Mutating a nanobody against GlcG

The target is the GlcG protein from Nitratireductor, possibly a single domain of it.

Target sequence: MNSVTNIDLETTIRLLGLCAERAGEIGVAMSFSVVDTAGHPVAIHRMDGAGWATLGFAQGKATAAAAMRMPSADLGTRWKDFPALTTAATVLNNGHFVPLPGGFPLKVDGVVVGAIGASGGTGAQDADACLTGIAKLGGLDPQQ

Starting nanobody, numbered sequentially rather than by an antibody scheme: EVQLVESGGGLVQAGGSLRLSCVASGITISNDFMAWYRQPPGNERDWVATIYEEIISYADSVKGRFTVSRDNAKNTLYLQMNSLEPEDTATYYCWDNDDSIWGQGTLVTVSS

The predicted pose of the binder on its target:
């Protein structure tokens, strides 16, 4: 038997709110997606003014980070000379695999419990919003 | 054993500066997702700043006054605090997300 810990909805909603707040401070409208360890969507936020295509990119970045347990940008660097791998991963994950900046694993006690992805700004802006939200959530966790 | 130890806190007059250090042992922090927090007396911990690789973010209340940096050779995270105000009075903590560990904190007191 193997147990898997996944992020719950309550924590996901808090995280998404913190990330959206940071995107607002930056002045960029974004979409955010949180997935569990199997890449299943838990929740998505699209800020007013974010382009509708940003939803798909946010989910694809989150899925890539969850699948590979690393930032989606690092995966993009790792696979830059192997575009067939990105194509195969995209097909095998029903179009949800975007190895570009803005996707991050979510960890509790060093264990990946899901991932978040963002789209709508530059790669650095997307990363800022995600990482700031994660940091604020970690500091609010009573077990941390 | 993984350990984070903050230092450099103390008493400083308003308008002054302090540099806090967070020395890591048992791990290498060179690319870790880390943050600074502070806990004002009688209040909850507040986020101050985040660093991950080259990406640094600041809370609005400290932006322009505080600077985060990391010295890989010394395995140390820094918080340079300039233009200190009485509301900056708090115990300051460093946090490493990758290992889910907190330091014990260093007290900063800013007098009027």
């Amino acid at each position: 038997m193997n147990s898997v810990t996944n992020i719950d909805l309550e924590t996901t909603i808090r995280l998404l709110g913190l990330c959206a707040e940071r995107a607002g401070e930056i002045g960029v409208a974004m979409s955010f997606s949180v997935v569990d360890t199997a890449g299943h969507p838990v929740a998505i936020h699209r800020m007013d003014g974010a382009g509708w295509a940003t939803l798909g990119f946010a989910q694809g970045k989150a899925t890539a980070a969850a699948a590979m347990r690393m930032p989606s940008a690092d995966l993009g660097t790792r696979w830059k000379d192997f575009p067939a791998l990105t194509t195969a991963a995209t097909v095998l994950n029903n179009g949800h695999f975007v190895p570009l900046p803005g996707g991050f694993p979510l960890k509790v006690d060093g264990v990946v419990v899901g991932a978040i992805g963002a789209s709508g700004g530059t790669g650095a802006q997307d990363a800022d919003a995600c990482l700031t939200g994660i940091a604020k959530l970690g500091g609010l966790d009573p077990q941390q | 054993e993984v350990q984070l130890v903050e230092s450099g806190g103390g008493l400083v007059q308003a308008g002054g500066s302090l540099r806090l250090s967070c020395v890591a042992s048992g791990i290498t922090i060179s690319n870790d997702f880390m943050a600074w927090y502070r806990q004002p007396p009688g209040n909850e911990r507040d986020w101050v700043a985040t660093i991950y690789e080259e990406i640094i973010s600041y809370a609005d209340s400290v932006k322009g006054r505080f600077t985060v940096s990391r010295d890989n050779a010394k395995n140390t995270l820094y918080l340079q605090m300039n233009s200190l105000e009485p509301e900056d009075t708090a115990t300051y903590y460093c946090w490493d997300n990758d290992d889910s560990i907190w330091g014990q904190g260093t007290l900063v007191t800013v007098s009027s």

All structures and binding outcomes here are computed predictions, with no affinity measurements behind them.

Trial 1 introduced Y52L, E53K and Y58I into CDR2. After these mutations, the binder was predicted to hold the target more loosely than the parent, which was still the starting design. L52 kept the tyrosine's contacts with target F104 and L131 but lost P71. K53 replaced a like-charge approach to target D74 with a salt bridge, and binder D60 gained one with target R22. However, I58 only grazed R22, where Y58 had made a backbone hydrogen bond. The lost contacts may have outweighed the new charge pairs, and the set was dropped.

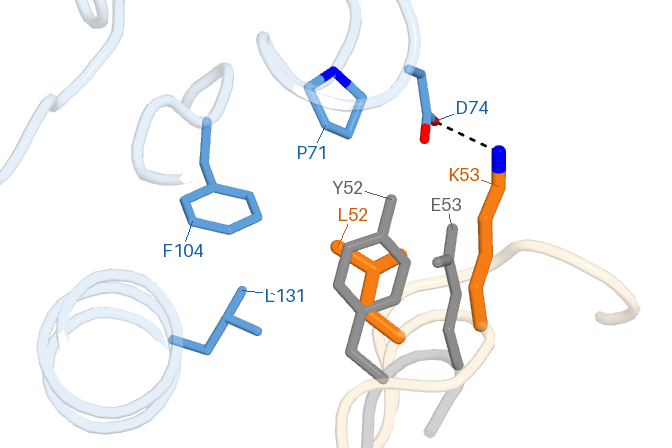
Y52L and E53K near target P71, D74, F104 and L131, with old side chains gray, new ones orange and target residues blue. Only one of the repeated predictions is pictured each time, with dashes for its possible hydrogen bonds; the text counts only contacts that most of the models share.

Trial 2 made S100L in CDR3. With this mutation, the complex was expected to be much less stable. S100 had lain against target D109 and hydrogen-bonded to the backbone of D109 and G110, whereas the variant could not be placed reliably. Leucine has no hydroxyl and is bulkier, so it probably suited this polar target loop poorly.

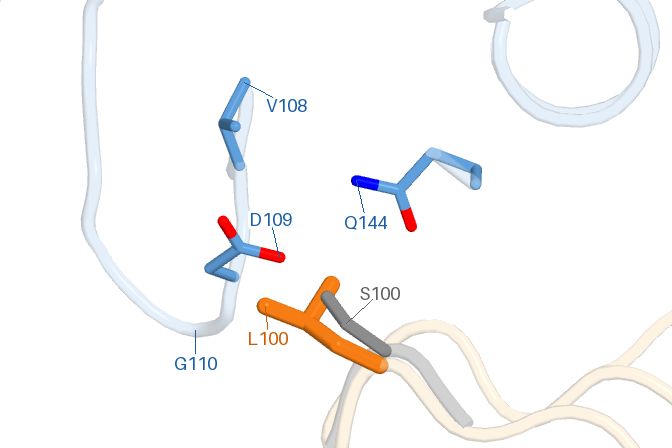
S100L laid onto the parent's pose, beside target V108, D109, G110 and Q144.

Trial 3 combined F33L in CDR1 with Y52L and S57A in CDR2. The prediction marked this set as affinity-enhancing. L33 kept contact with target L131 and I134 while losing A135, and L52 again touched F104 and L131 without P71. A57 gave up the serine's hydrogen bond to target D128. Elsewhere, binder T50 gained contact with target L131, W95 with G138, and D98 with K107. Trimming the aromatic rings may have let the surfaces settle closer, although no single mutation can take the credit. This design became the parent.

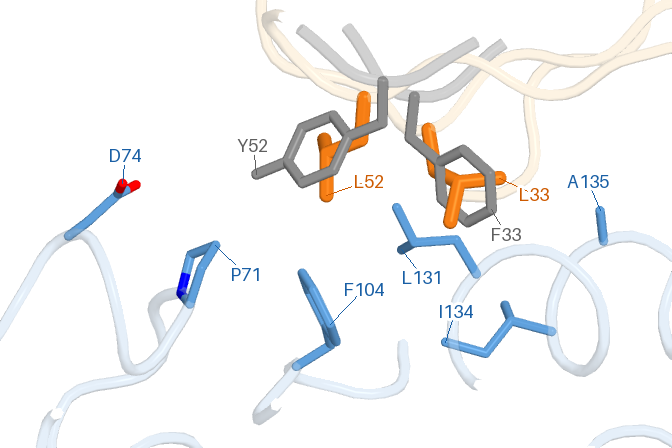
Y52L and F33L with target P71, D74, F104, L131, I134 and A135.

Trial 4 made L33F, L52F and E53F. After these mutations, the modelled binder held on far more loosely than the parent. The leucines had covered target L131, I134 and F104, and E53 had sat near target D74. No dependable pose emerged to show what the phenylalanines did. Three rings together may have crowded the patch, but the starting design accommodated rings at 33 and 52, so aromatics were not excluded outright.

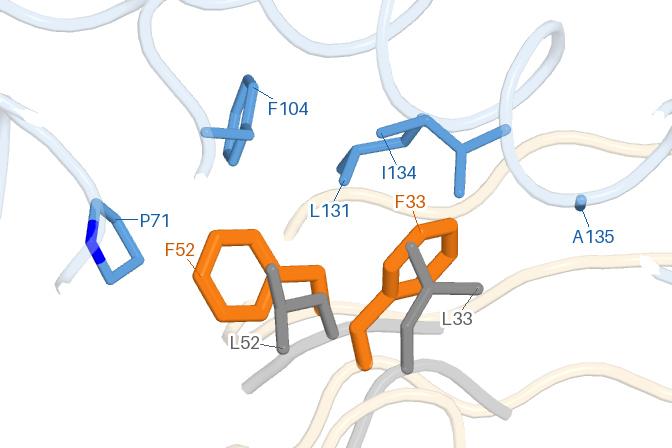
L52F and L33F with target P71, F104, L131, I134 and A135.

Trial 5 paired T50Y in CDR2 with D98W, D99L and S100L in CDR3. The resulting complex was predicted to be far less stable, and its arrangement was uncertain. In the parent, T50 touched target L131 and A135. D98 formed a salt bridge with target K107 and backbone hydrogen bonds with D109 and G110, a loop that D99 brushed and S100 also bonded to. Large hydrophobic side chains could replace neither the charge nor the hydroxyl, which plausibly cost CDR3 its grip.

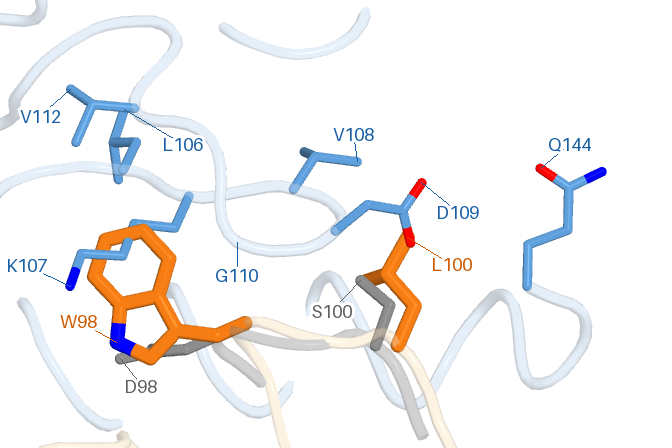
D98W and S100L laid onto the parent's pose, near target K107, D109, G110 and their neighbors.

Trial 6 tested W95N in CDR3. Its computed effect was strongly affinity-reducing. The tryptophan had rested on target A135 and G138, and the asparagine variant found no convincing placement. Such small target residues leave a shallow surface on a helix, which a broad ring can probably cover better than a short amide.

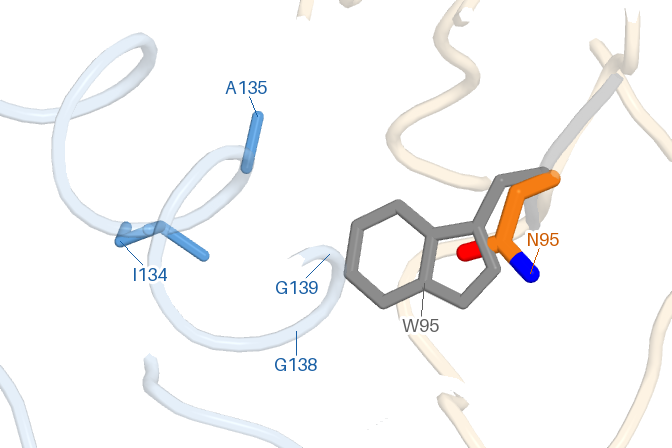
W95N laid onto the parent's pose, with target I134, A135, G138 and G139.

Trial 7 made A35I in CDR1, Y58D in CDR2, and W95I and D98G in CDR3. With these, the binder was predicted to hold the target much more weakly than the parent, in no well-defined orientation. A35 had only skimmed target A135, and Y58 had bonded to target R22 through backbone. Losing both the ring at 95 and the charge facing target K107 was a likely cause, though the four effects could not be separated.

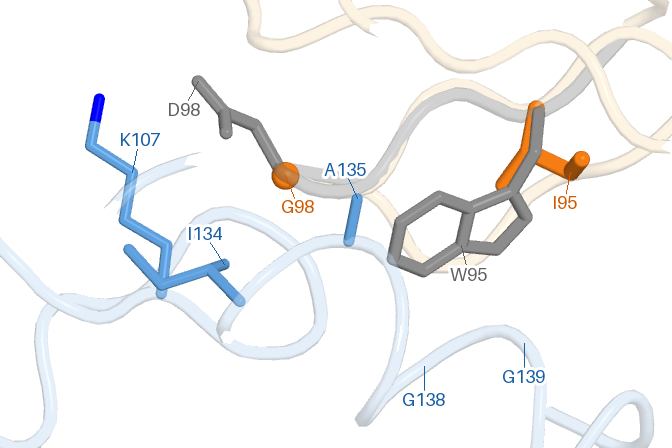
D98G and W95I laid onto the parent's pose, with target K107, I134, A135, G138 and G139.

Trial 8 made D98Q alone. Once the binder acquired it, the modelled complex was much less stable. Q98 retained a backbone hydrogen bond with target G110, but lost the one with D109 along with the salt bridge and packing at K107. Binder S100 also lost its bond to the D109 backbone. The short, charged aspartate thus appeared to position its whole stretch of CDR3, which a longer, neutral side chain did not do.

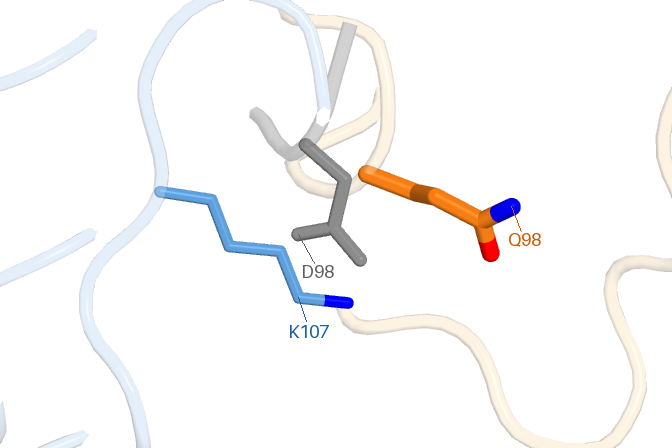
D98Q beside target K107.

Trial 9 combined I55K and Y58R in CDR2 with D99N and S100P in CDR3. The set was predicted to reduce affinity sharply, and it left the binding mode unresolved. I55 had nestled against target F104, A127 and L131, an unwelcoming place for a charged lysine. R58 could have brought positive charge near target R22, while P100 removed a hydrogen-bonding hydroxyl and constrained the backbone. Any of these might have mattered more than replacing the lightly engaged D99.

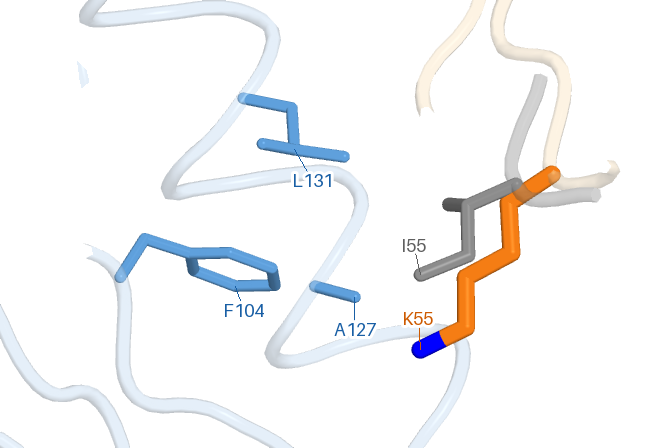
I55K laid onto the parent's pose, with target F104, A127 and L131.

Trial 10 rewrote CDR3 with D98Q, D99E and S100K. Afterward, the binder's predicted hold was far looser than the parent's, with no trustworthy pose. The original residues had engaged target K107, D109 and G110. D98Q had already been costly alone, and the other mutations did not rescue it, even though lysine could in principle pair with target D109.

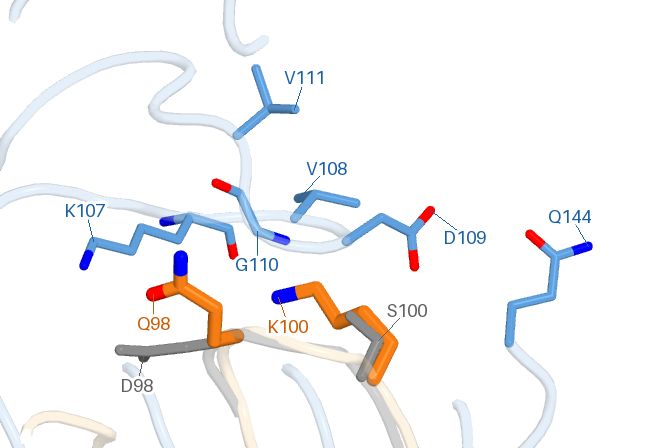
D98Q and S100K laid onto the parent's pose, near target K107, D109, G110 and their neighbors.

Trial 11 made T50V in CDR2. With this mutation, the complex was expected to be more stable. Both threonine and valine touched target L131 and A135, so the contact partners did not explain the gain. Valine has nearly the same shape, with a methyl in place of the hydroxyl, and probably avoided burying a polar group against a hydrophobic surface. V50 was carried into the new parent.

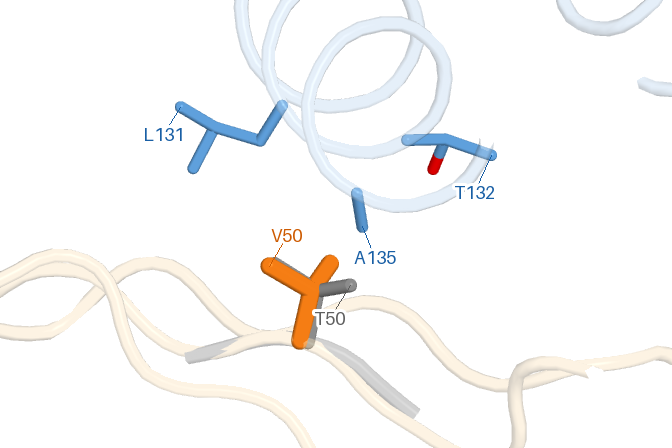
T50V with target L131, T132 and A135.

Trial 12 tested N97E in CDR3. The prediction classed it as strongly affinity-reducing. N97 had made only slight contact with target K107 and I134, whereas E97 pressed against both and hydrogen-bonded to the K107 backbone. These added contacts did not account for the result. One possibility is that the glutamate was partly buried without a salt bridge to offset its loss of water.

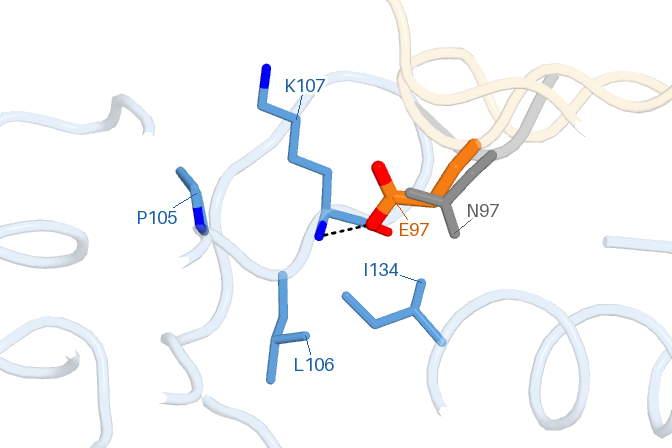
N97E with target P105, L106, K107 and I134.

Trial 13 made L52G in CDR2. After it, the binder was predicted to grip the target much less tightly than the parent. Glycine lost the leucine's contacts with target F104 and L131, while binder L33 came away from target I134 and V50 from L131. Binder Y37, I55 and S100 made new contacts, and E53 no longer approached target D74, but these shifts did not compensate. Removing the side chain probably left a gap that loosened the surrounding hydrophobic cluster.

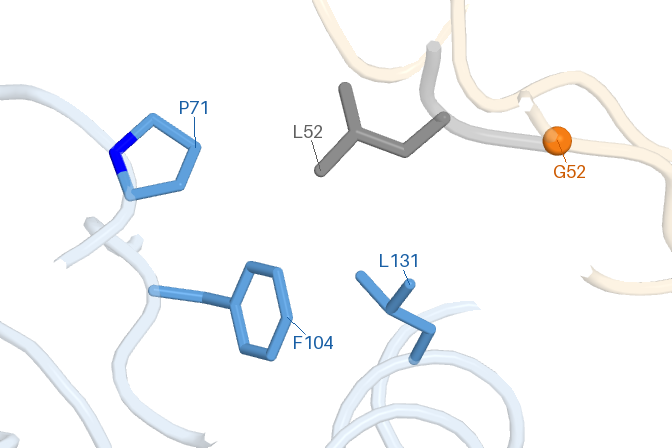
L52G with target P71, F104 and L131.

Trial 14 combined L33G, L52W and I55L. The computed complex was far less stable with this set. G33 lost target L131 and I134, W52 kept L131 but not F104, and L55 exchanged F104 and A127 for D128 while retaining L131. Binder Y37 also lost its hydrogen bond to target G139, and Y58 and D60 lost their links to target R22. Redistributing bulk within the cluster seemed to have shifted the whole interface.

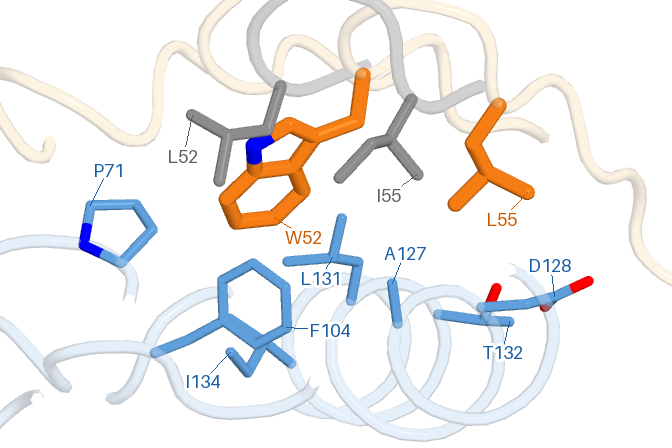
I55L and L52W near target F104, A127, D128, L131 and their neighbors.

Trial 15 made L52S, A57G and S100D. These were predicted to lower affinity greatly, and the variant's position on the target was unclear. Serine removed the hydrophobic bulk that had met target F104 and L131, echoing L52G. Aspartate replaced the serine bonded to target D109 and may have been repelled by that residue. A57 had touched the target only lightly, though glycine could have made CDR2 more flexible.

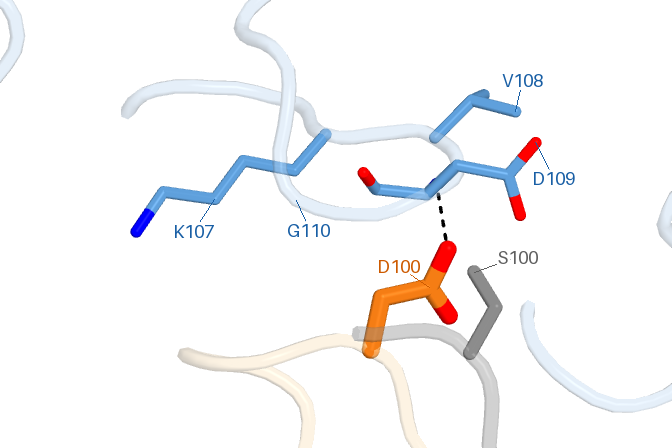
S100D with target K107, V108, D109 and G110.

Trial 16 introduced L33R, E53Q, N97M and S100Y. After these mutations, the expected hold on the target was far weaker than the parent's, and no reliable pose was obtained. Arginine put a charge where leucine had met target L131 and I134. Methionine lengthened the side chain near target K107, and tyrosine replaced the small serine at the D109 loop. Any benefit from neutralizing E53 near target D74 was hidden within the combination.

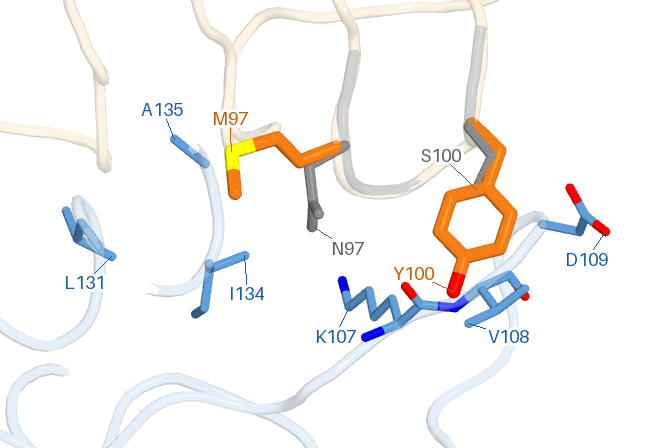
S100Y and N97M laid onto the parent's pose, near target K107, D109, I134 and their neighbors.

Trial 17 made L33F, V50T and E53Y. With them, the complex was predicted to be much less stable, and its geometry was doubtful. The first two restored starting residues facing target L131, and V50T undid a gain already seen in isolation. As in trial 4, a ring at 53 replaced the glutamate near target D74, but it again arrived with L33F, so its own effect remained unknown.

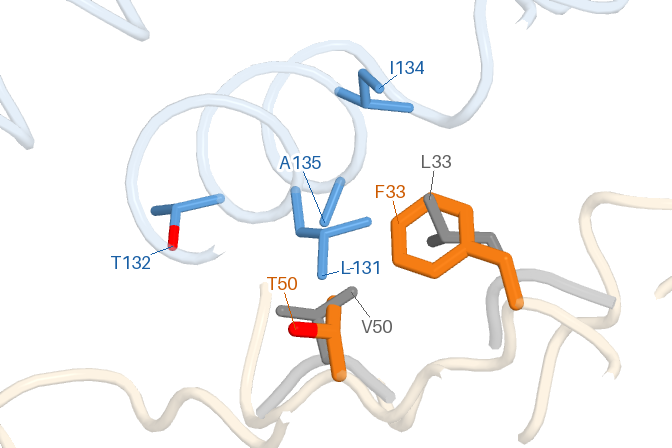
L33F and V50T with target L131, T132, I134 and A135.

Trial 18 combined S30A in CDR1, I56T and Y58S in CDR2, and D99N in CDR3. The computed effect was affinity-enhancing. Positions 30 and 56 made no lasting target contact before or after. S58 kept the backbone hydrogen bond to target R22, showing that it did not need tyrosine, and N99 brushed target D109 and G110 as D99 had. Binder W95 lost contact with target A135. The contacts did not explain the gain, although removing a negative charge near D109 may have helped. All four mutations were kept.

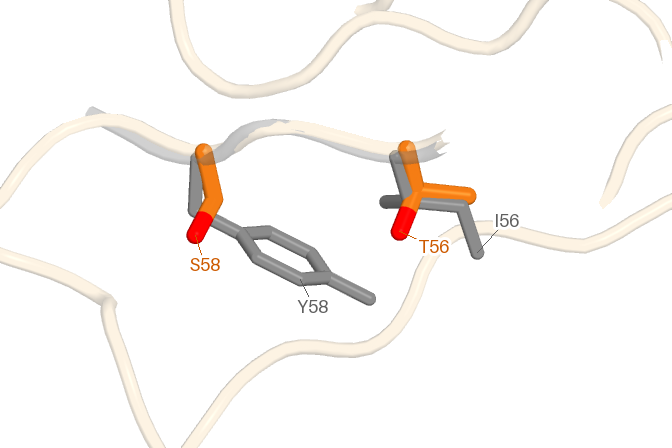
Y58S and I56T, with no target residue close enough to be drawn.

This design was the best overall, with a confidently modelled interface and predicted binding far better than the start. It carried S30A, F33L, T50V, Y52L, I56T, S57A, Y58S and D99N.

Final sequence: EVQLVESGGGLVQAGGSLRLSCVASGITIANDLMAWYRQPPGNERDWVAVILEEITASADSVKGRFTVSRDNAKNTLYLQMNSLEPEDTATYYCWDNDNSIWGQGTLVTVSS

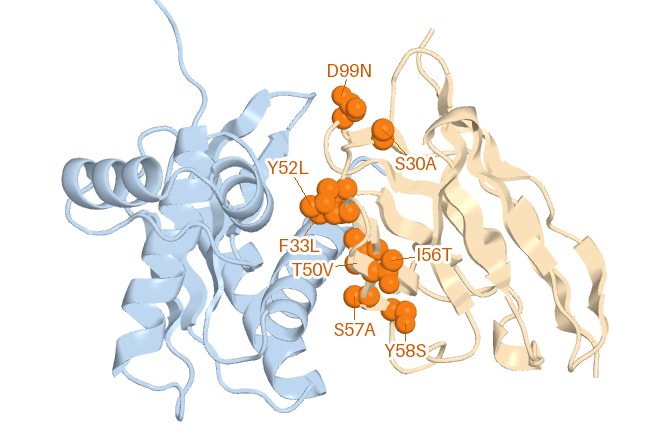
The final complex, with the target pale blue, the binder pale orange and side chains that differ from the start as orange spheres.

For this target, the predictions favor medium-sized aliphatic side chains at binder positions 33, 50, 52 and 55, gathered around target L131 and reaching F104, A127, I134 and A135. They favor the broad ring of W95 over target G138. Framework residues Y37, W47 and W102 extend the modelled interface from target T132 to Q144, though they were never varied. At the polar edges, the favored arrangement has aspartate at 98 paired with target K107, a small serine at 100 beside the D109 loop, and target R22 held by D60 and a backbone hydrogen bond from position 58.

The predictions argue against emptying position 52, shrinking W95, neutralizing D98, or placing glutamate at 97 or leucine at 100. Less certainly, since the evidence came from combinations, they disfavor charges or extra bulk in the hydrophobic cluster. They also caution against choosing a mutation merely because it adds a salt bridge or hydrogen bond, as matching the size and polarity of the target surface appeared to matter more.